Engineer: The target is the sulfurtransferase complex subunit TusC from Alteromonadaceae.

Target sequence: MKASTIAILNKSAPYGRVNGQESLDMALAMSNFGQDVNLFFIEDSVLQLVKRQTPDTIQHKAYHKTFAALGFYDIDNIYVCQQSLLERNLEVTDLLIPVTLIESDQLTALISESAQVMVF

Starting minibinder sequence: SESIRERFFGFSEESAIRNNIQLLEELLGEVEAALRSVDDDGDGGEERKAFLDYLEFKIARFLRMLKREMKRLQ

Folding the sequences together gives this model.
């Protein structure tokens, strides 16, 4: 596979799904095969990142485990829309992992420079 | 109201769905090739095989979903 930059954009569940497991699985796969992966969380998808003291379901436990694995697979570029957090009364300290806060114009620029975009 | 494409992908167009299918098919081929070369007798070989099997399953499932969506749009 030719090395390139892949944007994985999390917005909302386009197929009626509310968990982000598929986007994280694809991120791990792309990185494993030599792609530079940038993860983006905007709109309601930022809620996927919120800390929970006791995960409610088996799906939440799997999601958190996959999230913890991202750094081992060199996925360090995790971008969160600042306005999406503000609109939901969230702060960066409410999130499970360290992220980079970005504004809308930064988001547009980074996605436009990507070779491919996958939307979840 | 939104187009059917926008409702299912929000950000993407029909061409973007087609491009994602092509990318995932290429990725699936890489996973399958890696599975053919994995040595599951060594340390970590069984764990790597399990991870590659997991990825193969997930990619194949997502591909089927996207192909159904492409067919519906046509």
């Amino acid at each position: 596979m030719k090395a390139s930059t892949i944007a994985i954009l999390n917005k909302s569940a386009p197929y009626g799904r509310v968990n982000g497991q598929e986007s994280l699985d694809m991120a791990l796969a792309m990185s494993n095969f030599g792609q530079d992966v940038n993860l983006f969380f905007i709109e309601d998808s930022v809620l996927q990142l919120v800390k929970r003291q006791t995960p409610d379901t088996i799906q939440h436990k799997a999601y958190h485990k996959t999230f913890a694995a991202l750094g081992f697979y060199d996925i360090d570029n995790i971008y969160v829309c600042q306005q999406s957090l503000l609109e939901r009364n969230l702060e960066v300290t409410d999130l499970l992992i360290p992220v980079t806060l970005i504004e809308s114009d930064q988001l547009t620029a980074l996605i436009s420079e990507s070779a491919q975009v996958m939307v979840f | 109201s939104e187009s059917i494409r926008e409702r299912f992908f929000g950000f993407s167009e029909e061409s973007a769905i087609r491009n994602n299918i092509q990318l995932l098919e290429e990725l699936l081929g890489e996973v399958e090739a890696a599975l053919r070369s994995v040595d599951d007798d060594g340390d970590g070989g069984e764990e790597r095989k399990a991870f590659l099997d997991y990825l193969e399953f997930k990619i194949a499932r997502f591909l089927r979903m996207l192909k159904r969506e492409m067919k519906r749009l046509q």

Analyst: Every structure and outcome here is a computed prediction, with no experimental test behind it.

Engineer: What does E30K+R61K do to the binder?

Analyst: It is predicted to be harmful, so the starting design stays. Binder E30, on helix 2, hydrogen-bonds to the backbone of target M1 and lies against M1 and F33. Lysine keeps only F33, and binder E26 also loses M1. Position 61 has no steady contact either way, so the charge reversal at 30 is the likelier cause.

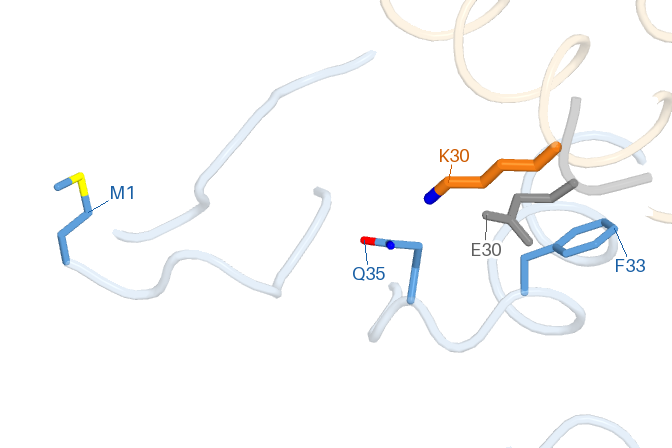
E30K near target M1, F33 and Q35, with the old side chain gray, the new one orange and target residues blue. The close-ups each come from a single predicted structure, whose polar contacts are dashed; the description keeps to bonds found in a majority of the models.

Engineer: How about S12F+I59T?

Analyst: That pair is also predicted to be harmful. Binder I59, on helix 3, rests against target M26, which the smaller, more polar threonine only grazes. Loop position 12 makes no lasting contact as serine or phenylalanine, so lost hydrophobic packing may go uncompensated.

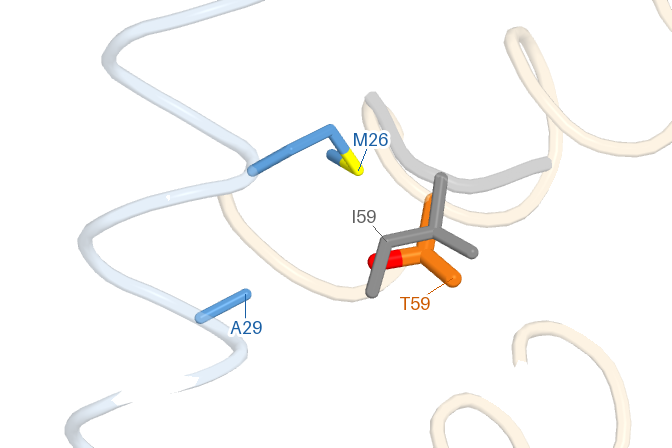
I59T beside target M26 and A29.

Engineer: And E30Q+F51I?

Analyst: The prediction is very harmful, with no reliable binding arrangement. Binder F51, on helix 3, had lain against target N32 and Y73, and isoleucine lacks its broad aromatic face. Glutamine also removes the charge beside target M1. Either could be responsible.

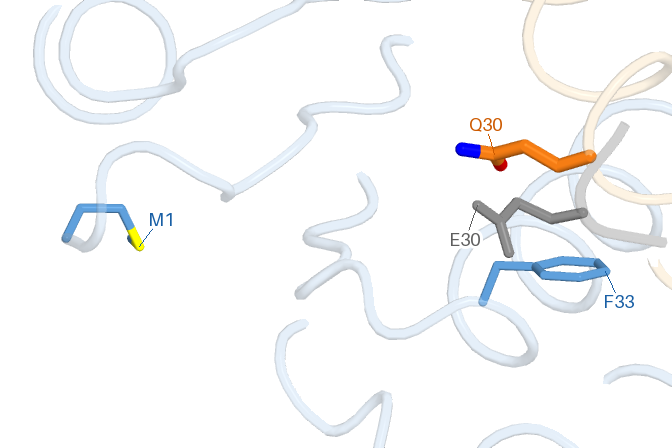
E30Q with target M1 and F33.

Engineer: What happens with L55D+K58Q on helix 3?

Analyst: It is predicted to be severely harmful, and the binder can no longer be placed with confidence. Binder L55 had covered target A29, while binder K58 formed a salt bridge with target D25. The pair puts a negative charge at a nonpolar contact and removes a complementary positive one, both plausible costs.

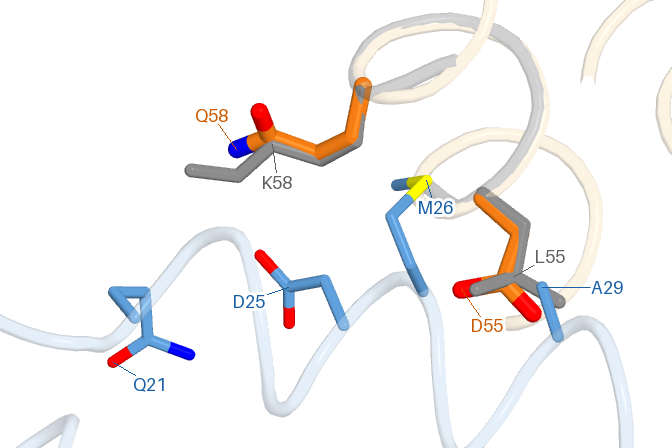
L55D+K58Q overlaid on the earlier design's pose, with target Q21, D25, M26 and A29.

Engineer: What about E26S+A34R+F51K?

Analyst: Together they are predicted to be very harmful, leaving the docking uncertain. Binder E26 had touched target M1, A34 sat against target F33, and F51 met target N32 and Y73. A bulky arginine may crowd F33, and lysine is a poor stand-in for a ring, but the effects can't be separated.

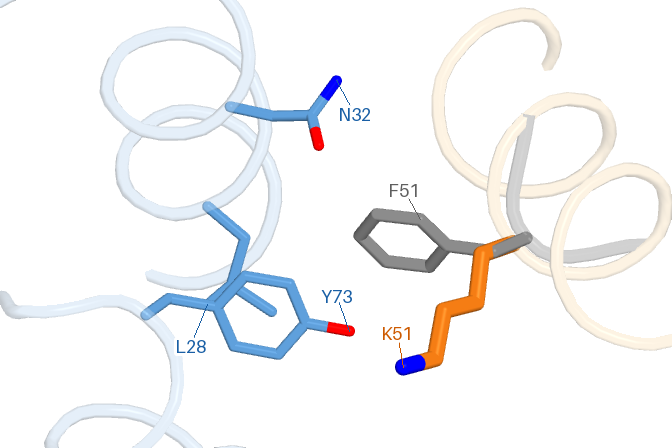
F51K overlaid on the earlier design's pose, with target L28, N32 and Y73.

Engineer: How does R48H+K58R+M65R fare?

Analyst: This candidate is predicted to be helpful and becomes the best design so far. All three sit on helix 3. Binder R58 preserves the salt bridge with target D25, and H48 just reaches target N32. Binder M65 had only brushed target R17, whereas R65 forms a salt bridge with target E22. Pairing both acids with positive charges is a plausible explanation, though no substitution is isolated.

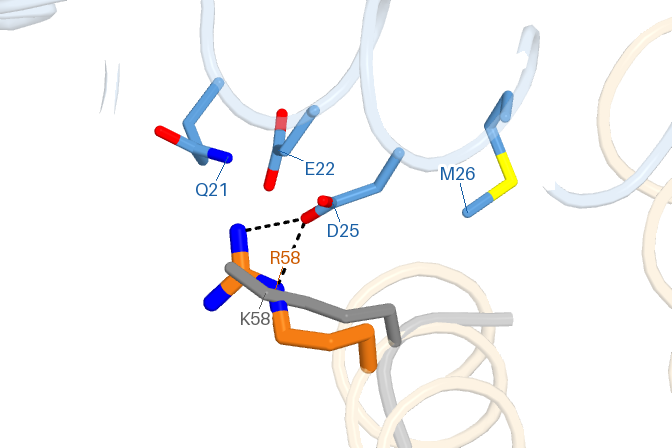
K58R among target Q21, E22, D25 and M26.

Engineer: Building on that, what does L55E+F62H do?

Analyst: It is predicted to be very harmful, and no dependable complex emerges. Binder F62, on helix 3, had nestled against target E22, M26 and F120, while L55 covered target A29. Both replacements are more polar and probably suit these nonpolar contacts poorly.

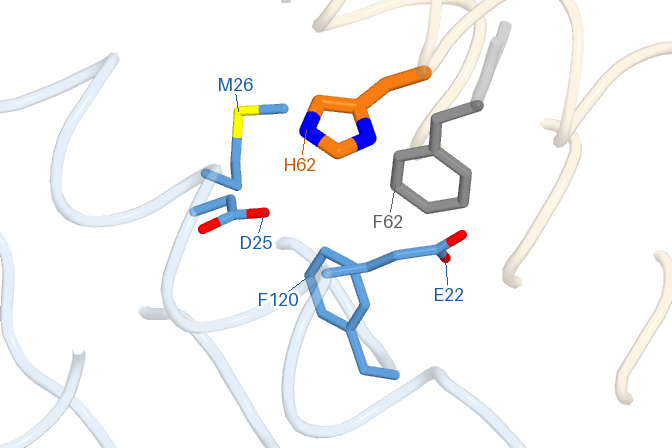
F62H with target E22, D25, M26 and F120.

Engineer: And F51L+F62D?

Analyst: Again the prediction is strongly harmful, with the binder's position unresolved. Leucine stays hydrophobic but may not span target L28, N32 and Y73 as binder F51 does. Aspartate at 62 would bring a negative charge near target E22, so the lost ring at 51 can't take the blame alone.

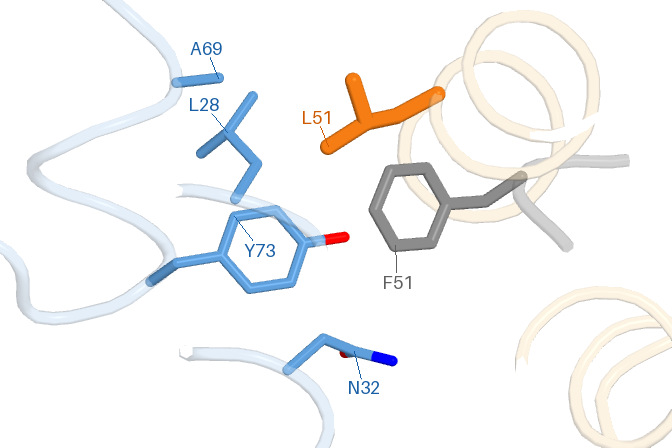
F51L next to target L28, N32, A69 and Y73.

Engineer: What comes of F8V+L27M?

Analyst: It is predicted to be harmless, with no real gain, so it isn't kept. On helix 1, binder F8 touches target L107, T108 and I111, while valine retains only I111. On helix 2, methionine at 27 keeps target M1, A29 and M30 and adds M26 and F33. Binder E30 loses its hydrogen bond to target M1, and the gains and losses may cancel.

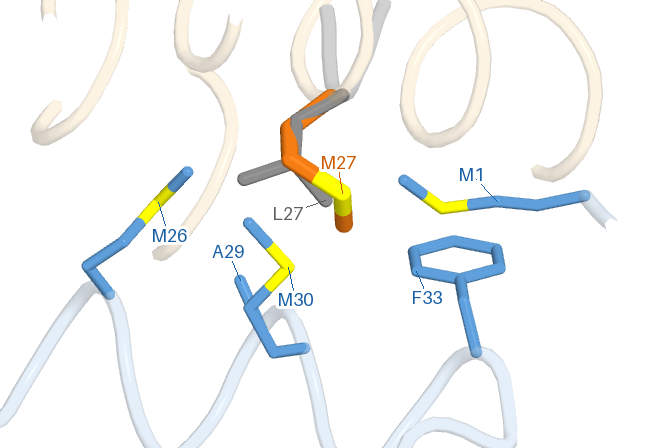
L27M amid target M1, M26, A29, M30 and F33.

Engineer: How about L23I+L55A?

Analyst: This is predicted to be very harmful. Isoleucine at 23, on helix 2, keeps the contacts with target Q116 and M118, but alanine at 55 only skims target A29 and F33. The binder shifts: its F9 gains target K11, I42 and L107, while its L27 loses A29 and its E26 loses M1. Shrinking L55 may remove a support for the interface.

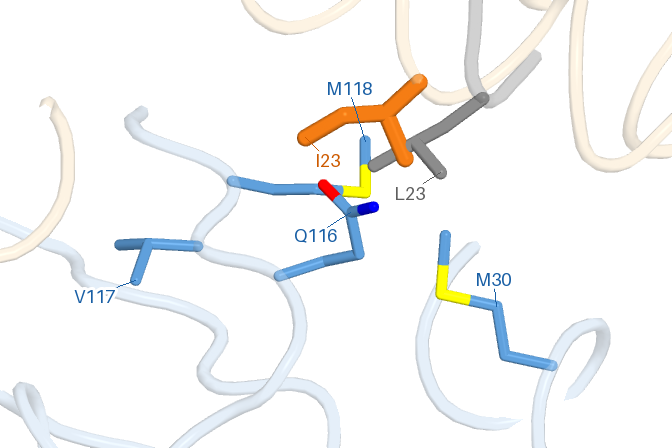
L23I with target M30, Q116, V117 and M118.

Engineer: What does N20S+F62Y+R65N do?

Analyst: The predicted effect is harmless, essentially a tie, and it isn't adopted. Binder N20, on helix 2, touches target M118 and hydrogen-bonds to the V119 backbone, whereas serine scarcely reaches M118. Binder N19 loses its bond to the target V117 backbone, N65 gives up the salt bridge with target E22, and Y62 keeps target E22 and F120 but not M26. The contacts don't explain why these losses cost so little.

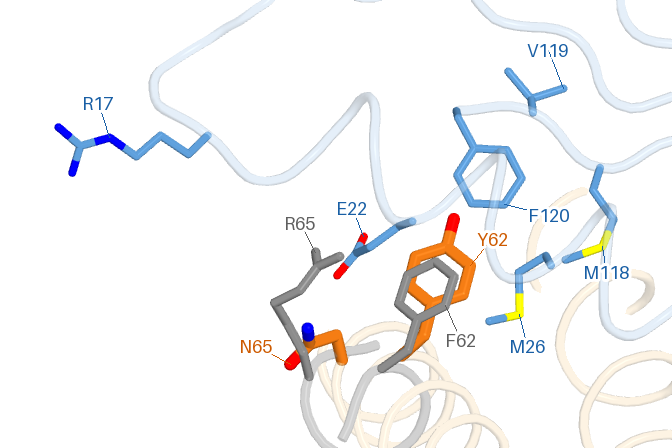
F62Y+R65N near target R17, E22, M26, M118, V119 and F120.

Engineer: And E26N+V31Y on helix 2?

Analyst: That combination is predicted to be highly harmful. Asparagine lets go of target M1. Tyrosine keeps valine's contact with target F33 and adds A29, but binder L27 loses A29, and binder Y54 loses its hydrogen bond and packing with target D25. The large ring may be displacing its neighbors.

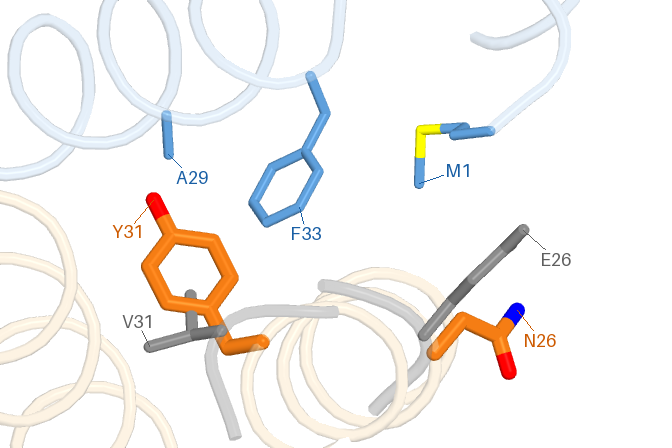
E26N+V31Y beside target M1, A29 and F33.

Engineer: What about R5S+F62M?

Analyst: It is predicted to be helpful, giving a new best design so far. Binder R5, on helix 1, had no stable contact. Serine lightly touches target L9, K11, I42 and E43, and binder I4 gains target I42, so a smaller residue may let this helix settle closer. Methionine at 62 keeps target E22 but loses M26 and F120, showing that the ring is dispensable here.

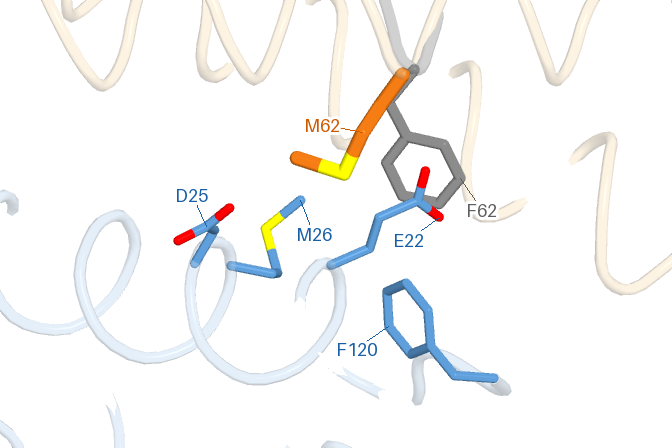
F62M with target E22, D25, M26 and F120.

Engineer: From there, how does F8M+E30L do?

Analyst: Harmless is the prediction, with too little change to keep it. At binder position 8, methionine retains target T108 and trades I111 for L107, which binder I4 loses. Leucine at 30 still lies against target M1 and F33 without the hydrogen bond, suggesting that nonpolar packing can suffice there.

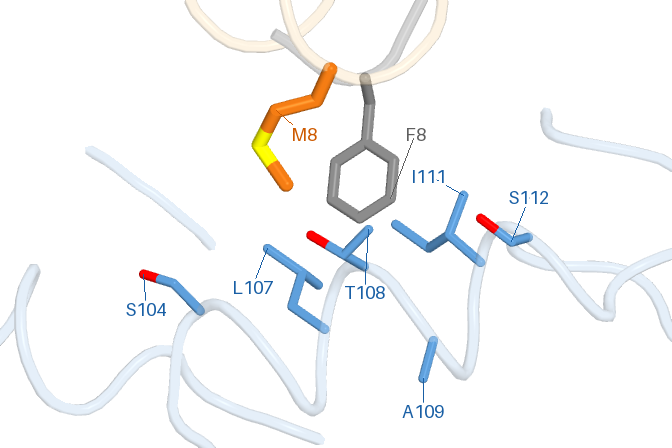
F8M near target S104, L107, T108, A109, I111 and S112.

Engineer: And I4V+N20L+E30I?

Analyst: The set is predicted to be very harmful, yielding no trustworthy placement. Valine shortens binder I4, which had reached target I42 and L107. Leucine can't reproduce binder N20's hydrogen bond to the target V119 backbone, and beta-branched isoleucine at 30 suits a helix less well than leucine. That hydrogen bond was lost before at no net cost, so it is an incomplete explanation.

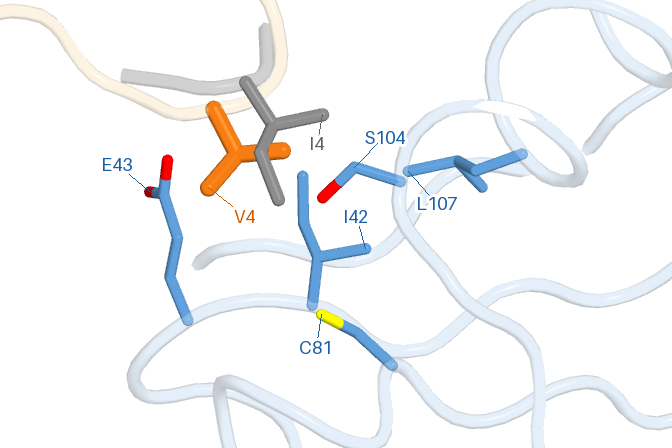
I4V with target I42, E43, C81, S104 and L107.

Engineer: What does F8Y+R58F bring?

Analyst: It is predicted to be harmless but no advance, so the best design so far stands. Binder Y8 keeps target T108 and I111 and adds L107. Binder F58 replaces the salt bridge to target D25 with packing against E22, D25 and M26, which may compensate. The binding position also changes, moving binder I4 from target I42 and L107 to L9 and V119.

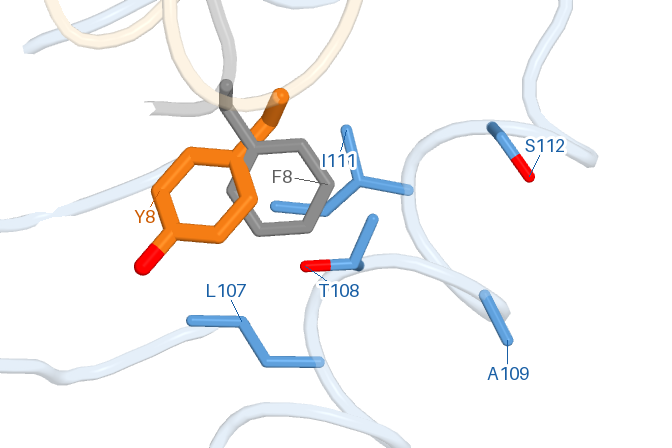
F8Y alongside target L107, T108, A109, I111 and S112.

Engineer: How about A16N+L23M+L27V on helix 2?

Analyst: This candidate is predicted to be helpful and takes over as the best design so far. Binder N16 rests against target V119, which alanine hardly reached. Binder M23 keeps target Q116 and M118 and adds M30, while V27 keeps target M26 and A29, gives up M1 and M30, and gains F33. The longer and shorter side chains may complement each other. Binder S5 also gains a hydrogen bond to target K11.

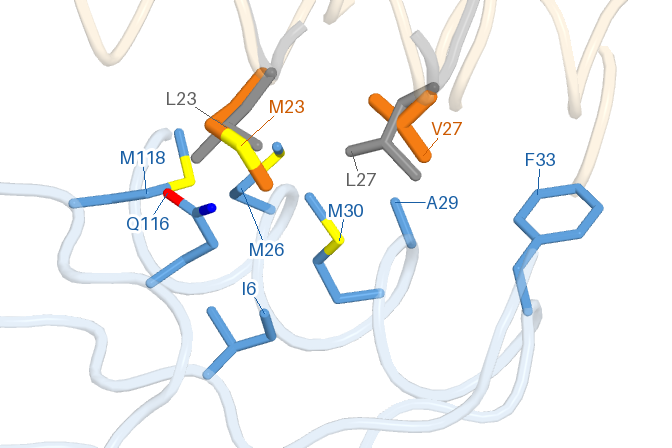
L23M+L27V among target I6, M26, A29, M30, F33, Q116 and M118.

Engineer: And F8V+Q22R?

Analyst: The pair is predicted to be harmless, about level, and isn't carried forward. Binder F8 lies against target S104 and T108, whereas valine only grazes T108, and binder I4 loses target I42. On helix 2, arginine at 22 hydrogen-bonds to target Q116 where glutamine had no steady contact, perhaps offsetting those losses.

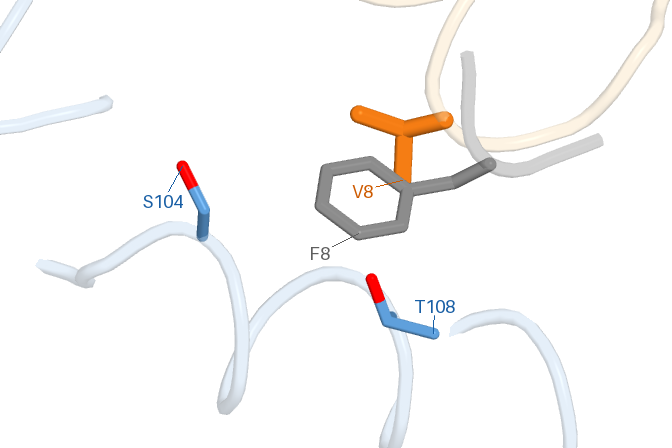
F8V beside target S104 and T108.

Engineer: Which design is best overall?

Analyst: The one carrying R5S+A16N+L23M+L27V+R48H+K58R+F62M+M65R. It is predicted to be far better than the start, with a confidently modelled interface.

Its sequence is: SESISERFFGFSEESNIRNNIQMLEEVLGEVEAALRSVDDDGDGGEEHKAFLDYLEFRIARMLRRLKREMKRLQ

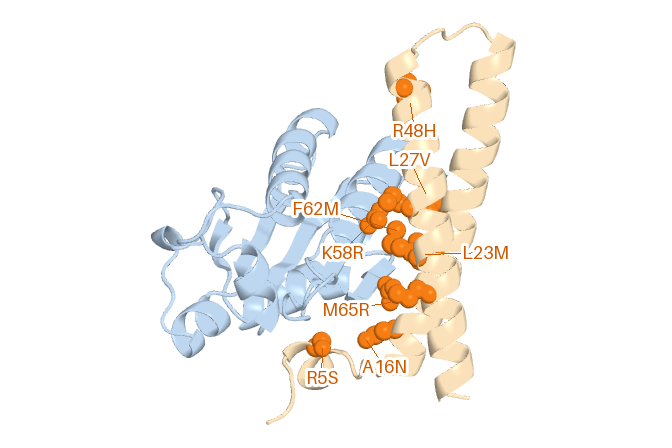
The whole final complex, with the target pale blue, the binder pale orange and side chains that differ from the start as orange spheres.

Engineer: So what does this target want from a binder?

Analyst: The predictions favor a fitted hydrophobic surface over target M26, A29, M30, F33 and M118, supplied by binder M23, L24, V27, V31 and L55. Small A34 sits against target F33, and aromatic F51 spans target L28, N32 and Y73.

Around that center, they favor binder R58 and R65 facing target D25 and E22, with Y54 hydrogen-bonding to D25 and N19 and N20 bonding to the target backbone at V117 and V119. Each salt bridge can be lost without net harm in some combination. On helix 1, binder I4 meets target I42 and a small serine at 5 reaches target K11. Binder position 8 tolerates varied hydrophobic or aromatic residues, 30 accepts glutamate or leucine, and 62 accepts methionine, phenylalanine or tyrosine.

The predictions argue against replacing binder F51, shrinking or charging L55, putting threonine at 59 or histidine or aspartate at 62, and adding bulk at 31 or 34. Lysine, glutamine and isoleucine at 30 also appear only in poorer candidates. Because every substitution came with others, these are patterns across combinations, and none is an isolated effect.